Our target is the glycoside hydrolase family 13 N-terminal Ig-like domain-containing protein from Aerococcus christensenii.

The target sequence, possibly just one domain of the protein: MEITSVYHRPESEFAYLYDEKTMHIRLRTQKGDMRGARLHYGDISIFYLKGYEHCVPMQKILIDKYYDYFESKVKVSHHRIQYIFELEGQSGFKLLYGD

The starting nanobody, numbered sequentially like the target: QVQLVESGGGLVQAGGSLRLSCAASGNISSLYIMGWYRQTPGSQRELVATIDYEGGKYAGNTNYVDSVKGRFTISGDNAKNTVYLQMSSLKPEDTAVYYCNLWLLDSSGRPTLIYWGQGTQVTVSS

Folding the sequences together gives this model.
């Protein structure tokens, strides 16, 4: 697992409002490194109560020369979210990657 | 600004072959990636294959998801600015609407903008 190839940046093409109700969240990883990825997220306004209450799979949306790109499309109202990535390597090893 | 038009979908028997085409038009940068995706009702679009455009041509870098490796081939024709998906050994599970898309890359090689075609139906009968 090549952690130095893992990339995410908020307020960029890796995390943006697609429309008033939908946010796209993306993660770049070394090509072939991950069996899958999941997004854990929660509403900032109730985070003190609920934490990361939602967990959704991320879909591999692009493969280029060096990288795999994962994405989740999450429904949000006017609230901001906090999120963290769960990565699963080919061996089944799991890692949490922070924003 | 960029337009993508798919063609070549249709009905085919299991074990058969079909070639999809995606013609791109507009003034596109020298760095982008084209892909084929497919979608069944009730599911999200899934990636099938990608091909890089770099240095004024479709480069040799092609990528496939495991379920289509060895059966599908993505290729490009620079003169026609068209990408193809040659599908062989088709199975009923390959039945879907197939979409092509184009990912523009910035100067750092990062994908920024995406354009989609309208889709073409592929139906594989048993």

Nothing here rests on a binding measurement; every structure and every effect is a prediction.

We begin with T112K, in the binder's CDR3, and with this mutation the complex is predicted to hold about as well as before. The threonine has no lasting contact with the target, whereas the lysine lies against the target's E13 and forms a salt bridge with it. Exposed salt bridges often gain little over the water they displace, which may be why we see no clear benefit. We keep the starting design.

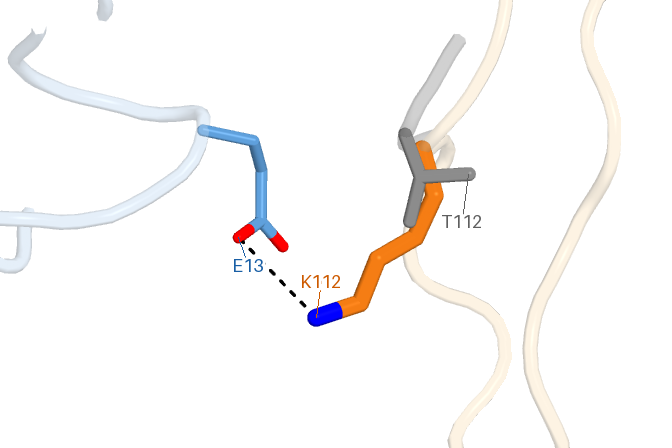
T112K beside the target's E13, with the old side chain in gray, the new one in orange and target residues in blue. Here and below, any dashes link polar atoms that lie close in one sampled model; the description keeps to bonds found in a majority of the models.

Grafting W103I onto the starting design is predicted to loosen its grip severely. The tryptophan, in CDR3, rests against the target's R26, I61 and L62, and with isoleucine there the binder has no reliable modelled position. Both residues are hydrophobic, so the likely issue is size and shape: a short, branched chain cannot cover what a broad indole ring covers. The tryptophan stays.

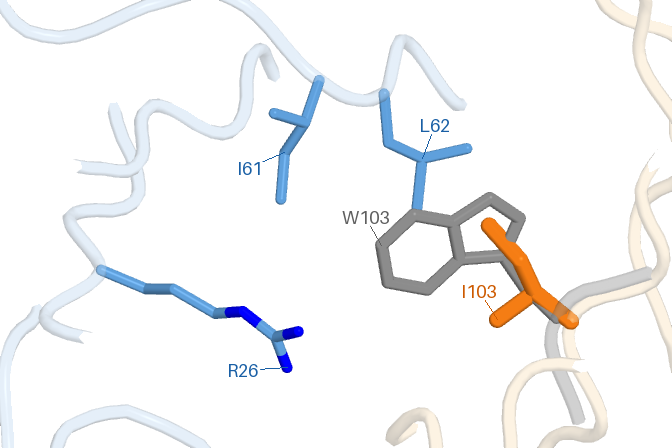
W103I, overlaid on the earlier pose, with the target's R26, I61 and L62.

If we make D106G/G109L, both in CDR3, the binder is expected to bind far worse. D106 sits near the target's E13, a like charge, and G109 only grazes the target's D64 and Y69. On paper we remove a repulsion and add some hydrophobic surface, yet no dependable complex emerges. Moving a glycine could change how the loop bends, but the contacts do not explain the result, and we drop the pair.

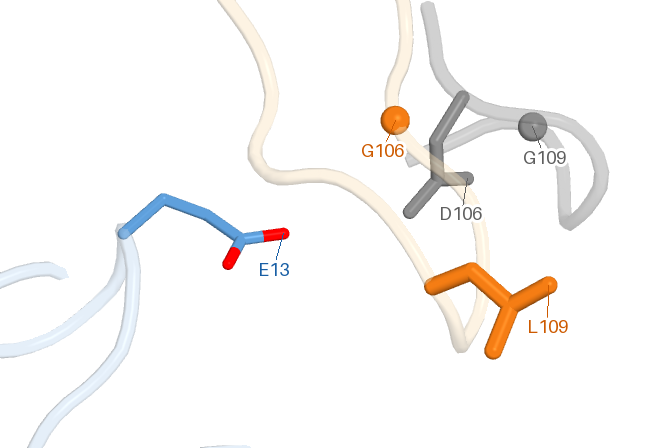
D106G/G109L, shown with the target's E13.

Owing to R110Y/P111Y, again in CDR3, the modelled complex weakens. The arginine lies against the target's Y7, close to the similarly charged R28, and the proline touches L62 and Y69. The new Y110 hydrogen-bonds to Y7 and also reaches E13 and F14, while Y111 adds D64 to the proline's partners. So a longer list of contacts need not mean a better design. Losing the proline's stiffness may be the cost, though we cannot separate the two mutations. Neither is kept.

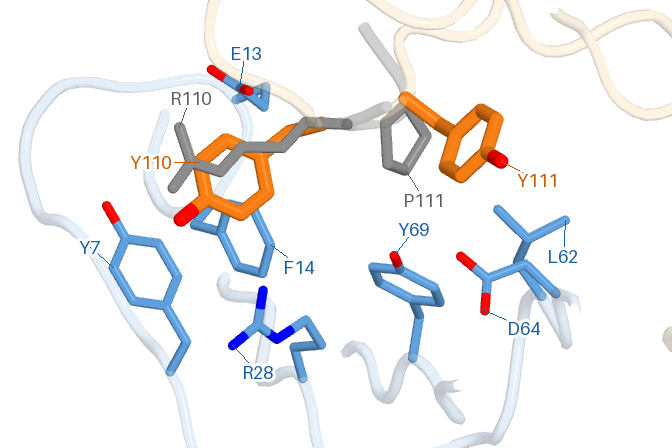
R110Y/P111Y among the target's Y7, E13, F14, R28, L62, D64 and Y69.

Now to CDR1, where introducing I33L is predicted to loosen the binder's grip greatly. The isoleucine nestles against the target's L62 and D64, and the leucine variant finds no convincing placement. These side chains are isomers, differing only in where they branch, so this spot appears to be particular about shape. We stay with isoleucine.

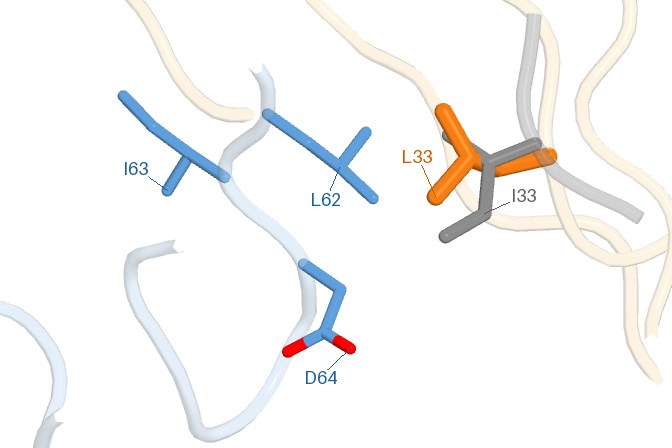
I33L next to the target's L62, I63 and D64.

With I33Q/I114L, in CDR1 and CDR3, predicted binding is far worse. Glutamine puts a longer, polar chain where isoleucine meets the target's L62 and D64, while the binder's I114 has no persistent target contact to lose. The resulting pose is too uncertain to read. Position 33 is the natural suspect, given the previous trial, but this pair does not isolate it. We discard both.

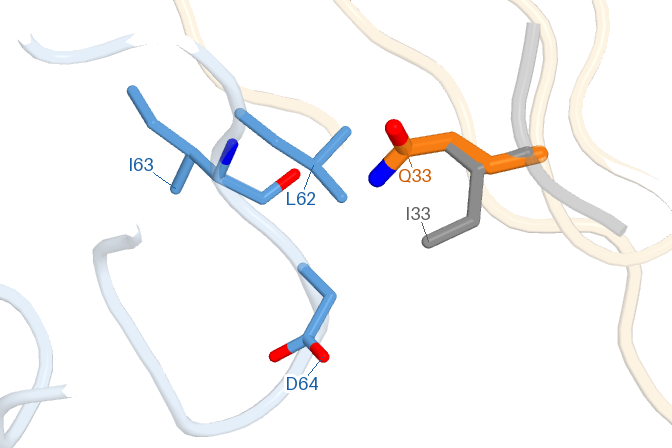
I33Q, overlaid on the earlier pose, with the target's L62, I63 and D64.

Owing to T50V/D52I, in CDR2, the complex is predicted to weaken sharply. T50 hydrogen-bonds to the backbone of the target's I63, and D52 just brushes D64 and K65. Valine has nearly the shape of threonine but no hydroxyl, so it cannot make a side-chain hydrogen bond. That could be why the variant has no well-defined pose, although the isoleucine at 52 may contribute. The starting design remains our reference.

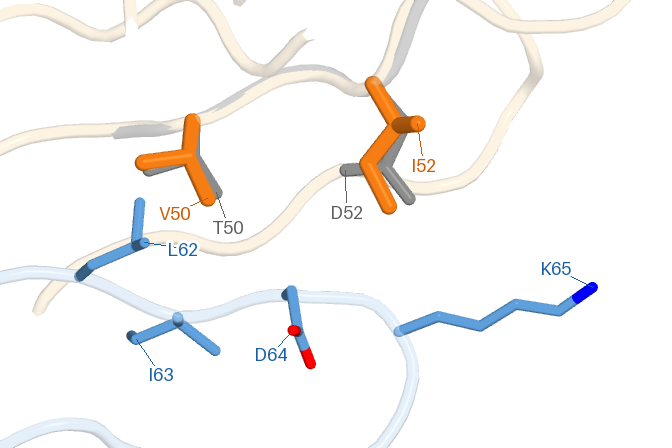
T50V/D52I, overlaid on the earlier pose, with the target's L62, I63, D64 and K65.

Grafting D52T/G109Y onto the starting design improves its predicted grip. At the binder's position 52 little changes, as the threonine only skims the target's K65. At 109, where glycine hardly met the target, tyrosine lies against D64, Y66 and Y67, and its backbone hydrogen-bonds to R28 and Y69.

Other binder residues adjust too. S108 gains a hydrogen bond from its backbone to the target's R28, R110 gains one to Y7, and the framework's N61 gains one to the backbone of K65, while P111 leaves L62. The ring plausibly helps seat the whole loop, but the credit belongs to the pair, which we carry forward as the best design so far.

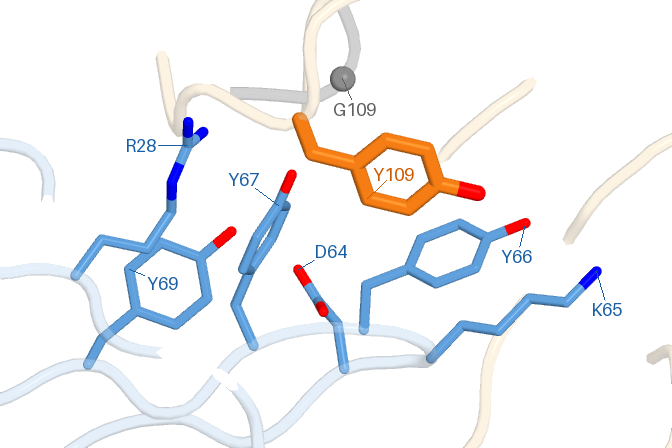
G109Y with the target's R28, D64, K65, Y66, Y67 and Y69.

If we now make Y109F, the binder is expected to bind about equally well. Phenylalanine meets the same target residues, D64, Y66 and Y67, and keeps the hydrogen bonds to R28 and Y69, since those come from the binder's backbone. We can infer that the hydroxyl adds little. With nothing clearly gained, we retain tyrosine.

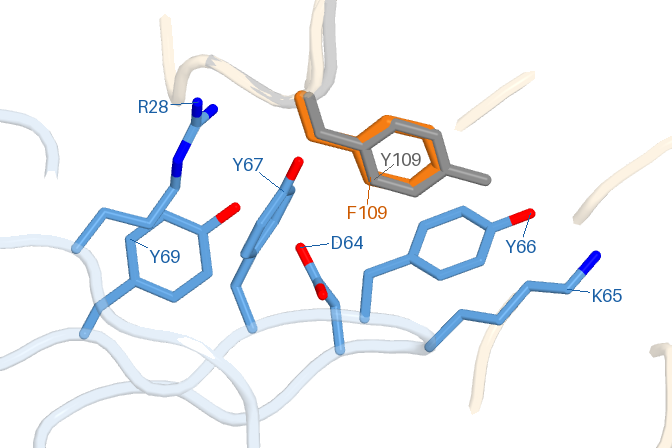
Y109F with the target's R28, D64, K65, Y66, Y67 and Y69.

Owing to I33W, back in CDR1, the predicted complex becomes much weaker. Isoleucine fits against the target's L62 and D64, but with tryptophan we get no trustworthy arrangement of the two proteins. A position that does poorly even with leucine probably has no room for so large a ring. The best design so far is unchanged.

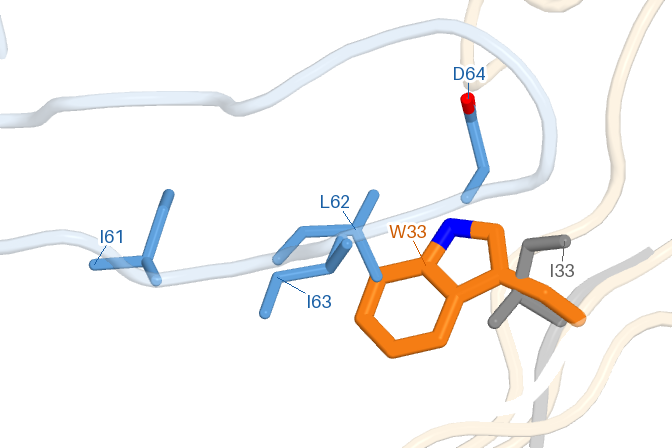
I33W, overlaid on the earlier pose, with the target's I61, L62, I63 and D64.

Putting Y109L/P111D into the best design so far is predicted to cost it much of its grip. We give up the ring that meets the target's D64, Y66 and Y67, along with the proline that now rests on F14 and Y69, and the binder's placement becomes uncertain. Leucine lacks a flat aromatic face, and aspartate brings a charge to a spot flanked by aromatic rings. Either could be responsible, and we keep neither.

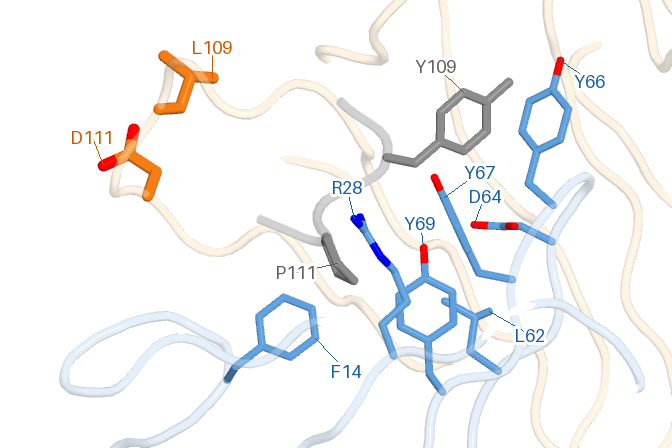
Y109L/P111D, overlaid on the earlier pose, with target residues including F14, D64, Y66, Y67 and Y69.

If we make P111V on its own, the binder is predicted to bind worse. Proline sits against the target's F14 and Y69, whereas valine makes only glancing contact with E13, L62 and Y69. The effect spreads: the binder's W103 loses the target's R26, and its R110 loses F14. This suggests that proline, by restricting the backbone, holds other CDR3 residues in place as well as making its own contacts. It stays.

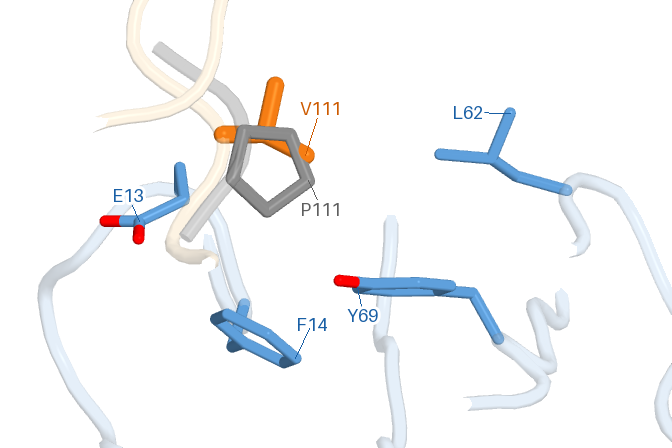
P111V with the target's E13, F14, L62 and Y69.

With W103I/I114M, both in CDR3, the modelled complex weakens drastically. Once more we remove the tryptophan that spans the target's R26, I61 and L62, and we also replace an isoleucine that is only at the fringe of R26. No reliable pose results. W103I alone did comparable damage earlier, and methionine at 114 evidently does not make up for it. We leave both behind.

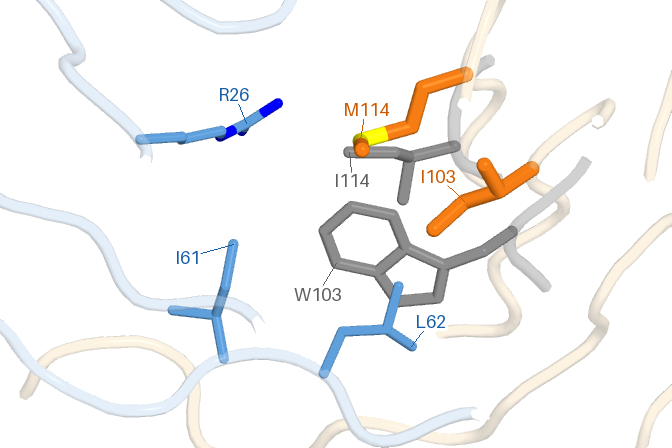
W103I/I114M with the target's R26, I61 and L62.

Grafting R110I onto the best design so far tightens its predicted grip. At this stage the arginine hydrogen-bonds to the target's Y7 and lies against Y7 and F14, but it also holds a positive charge near the target's R9. Isoleucine gives up the hydrogen bond, keeps contact with both rings and removes the charge. The likely lesson is that nonpolar contact without repulsion is worth more here than that bond. R110I joins D52T/G109Y in the best design so far.

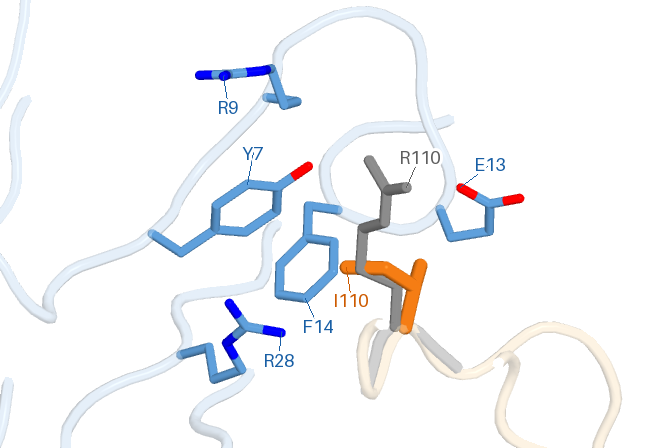
R110I with the target's Y7, R9, E13, F14 and R28.

If we add I33V/T112K, the binder is expected to bind better. In CDR1, valine keeps isoleucine's contacts with the target's L62 and D64; it is smaller, but likewise branches right next to the backbone. In CDR3, lysine turns a faint contact with the target's E13 into close contact and a salt bridge. T112K made no clear difference in the first trial, but its neighbours have since changed, so we cannot assign the gain to valine alone. Both mutations go forward.

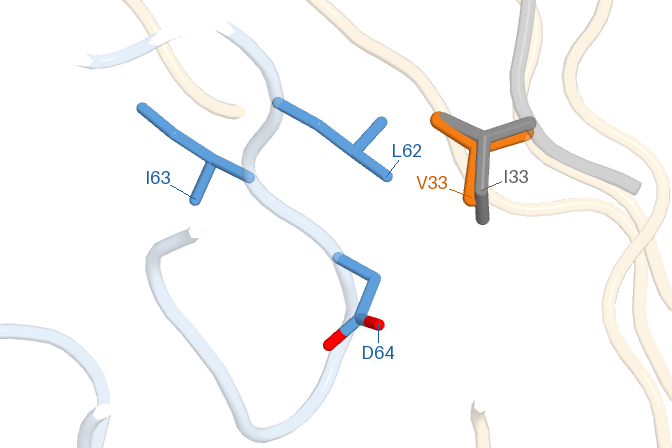
I33V next to the target's L62, I63 and D64.

Owing to W103I/Y109G, the complex is predicted to weaken greatly. This removes two large rings from CDR3, one facing the target's R26, I61 and L62, the other facing D64, Y66 and Y67, and the binder no longer settles into a credible position. The starting design managed with glycine at 109, and W103I is damaging by itself, so the tryptophan's loss may be explanation enough. We keep both rings.

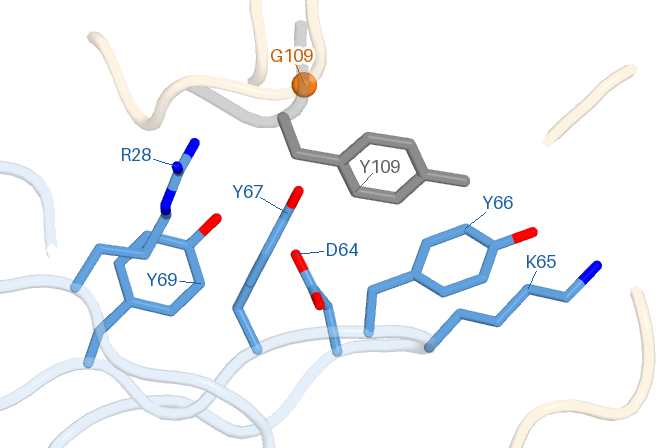
Y109G with the target's R28, D64, K65, Y66, Y67 and Y69.

Grafting V33L/L105D onto the best design so far loosens its modelled grip a great deal. L33 still touches the target's L62 and D64. In CDR3, however, L105 rests against D64, and the aspartate replacing it makes no stable contact, perhaps because the two negative charges repel.

The interface also shifts. The binder's Y32 picks up the target's D64, including a hydrogen bond, and Y109 reaches Y7, but W103 loses R26 and I61, and N61 loses its bond to the backbone of K65. Leucine at 33 has already done poorly alone, so we cannot simply blame the aspartate. Neither is retained.

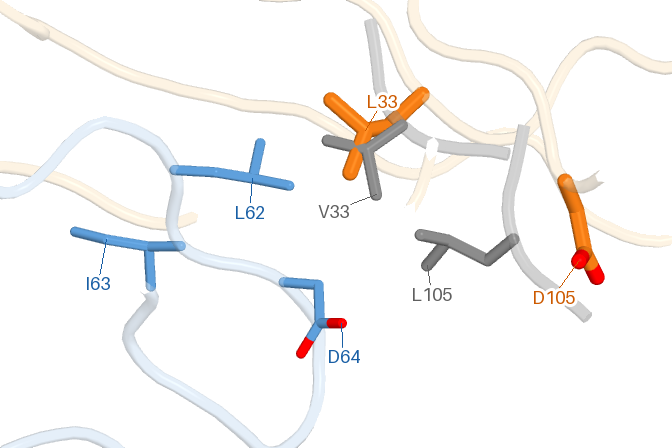
V33L/L105D with the target's L62, I63 and D64.

If we make T50I/S108A, in CDR2 and CDR3, the binder is predicted to bind far worse, and its pose becomes unreliable. Isoleucine has no hydroxyl with which to hydrogen-bond to the backbone of the target's I63. S108 bonds to the target's R28 through its own backbone, which alanine could in principle still do. That points toward position 50, as the earlier valine does, though neither substitution is tested alone. We drop the pair.

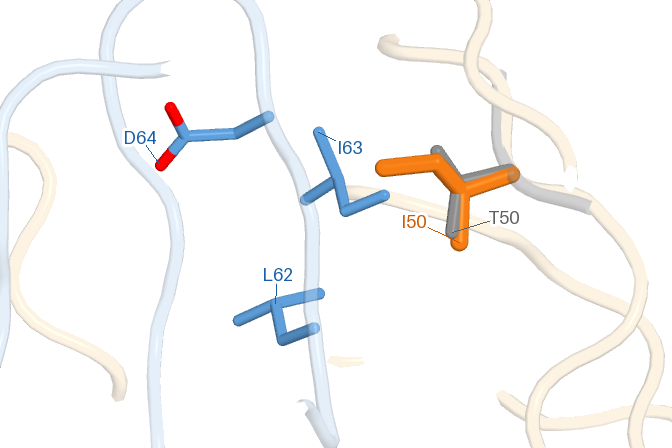
T50I, overlaid on the earlier pose, with the target's L62, I63 and D64.

The best design overall therefore carries I33V/D52T/G109Y/R110I/T112K. It is predicted to bind far better than the starting nanobody, and its interface is modelled with confidence.

Here is its sequence: QVQLVESGGGLVQAGGSLRLSCAASGNISSLYVMGWYRQTPGSQRELVATITYEGGKYAGNTNYVDSVKGRFTISGDNAKNTVYLQMSSLKPEDTAVYYCNLWLLDSSYIPKLIYWGQGTQVTVSS

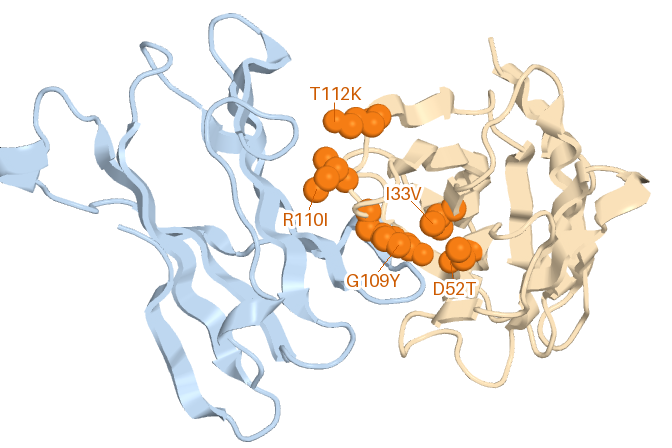
The whole final complex, with the target in pale blue, the binder in pale orange and the side chains that differ from the start as orange spheres.

So what does this target want from a binder? Along its stretch from I61 to K65, the predictions favor close-fitting hydrophobic side chains alongside polar groups that can bond to its backbone. The binder's W103 covers the target's R26, I61 and L62, with L47 against L62 and I63, and L105 against D64. Position 33 appears to need a compact, beta-branched residue, valine or isoleucine. The binder's Y37, T50 and N61 hydrogen-bond to the backbone of the target's I61, I63 and K65, respectively, while its N63 bonds to K31 and its E54 forms a salt bridge with K65. Of these polar residues, only T50 is varied here.

At the target's aromatic residues, the predictions favor a CDR3 with tyrosine or phenylalanine at 109 to meet Y66 and Y67, an uncharged isoleucine at 110 against Y7 and F14, and proline at 111 against F14 and Y69. The loop's backbone at 108 and 109 hydrogen-bonds to the target's R28. Lysine at 112 complements the target's E13, although its separate benefit is unproven.

The predictions argue against swapping W103 for isoleucine, putting leucine or a bulky ring at 33, replacing P111, or holding a positive charge at 110 near the target's R9. Less certainly, since these changes come only in pairs, they also disfavor removing the hydroxyl at 50, glutamine at 33, leucine at 109 and aspartate at 105.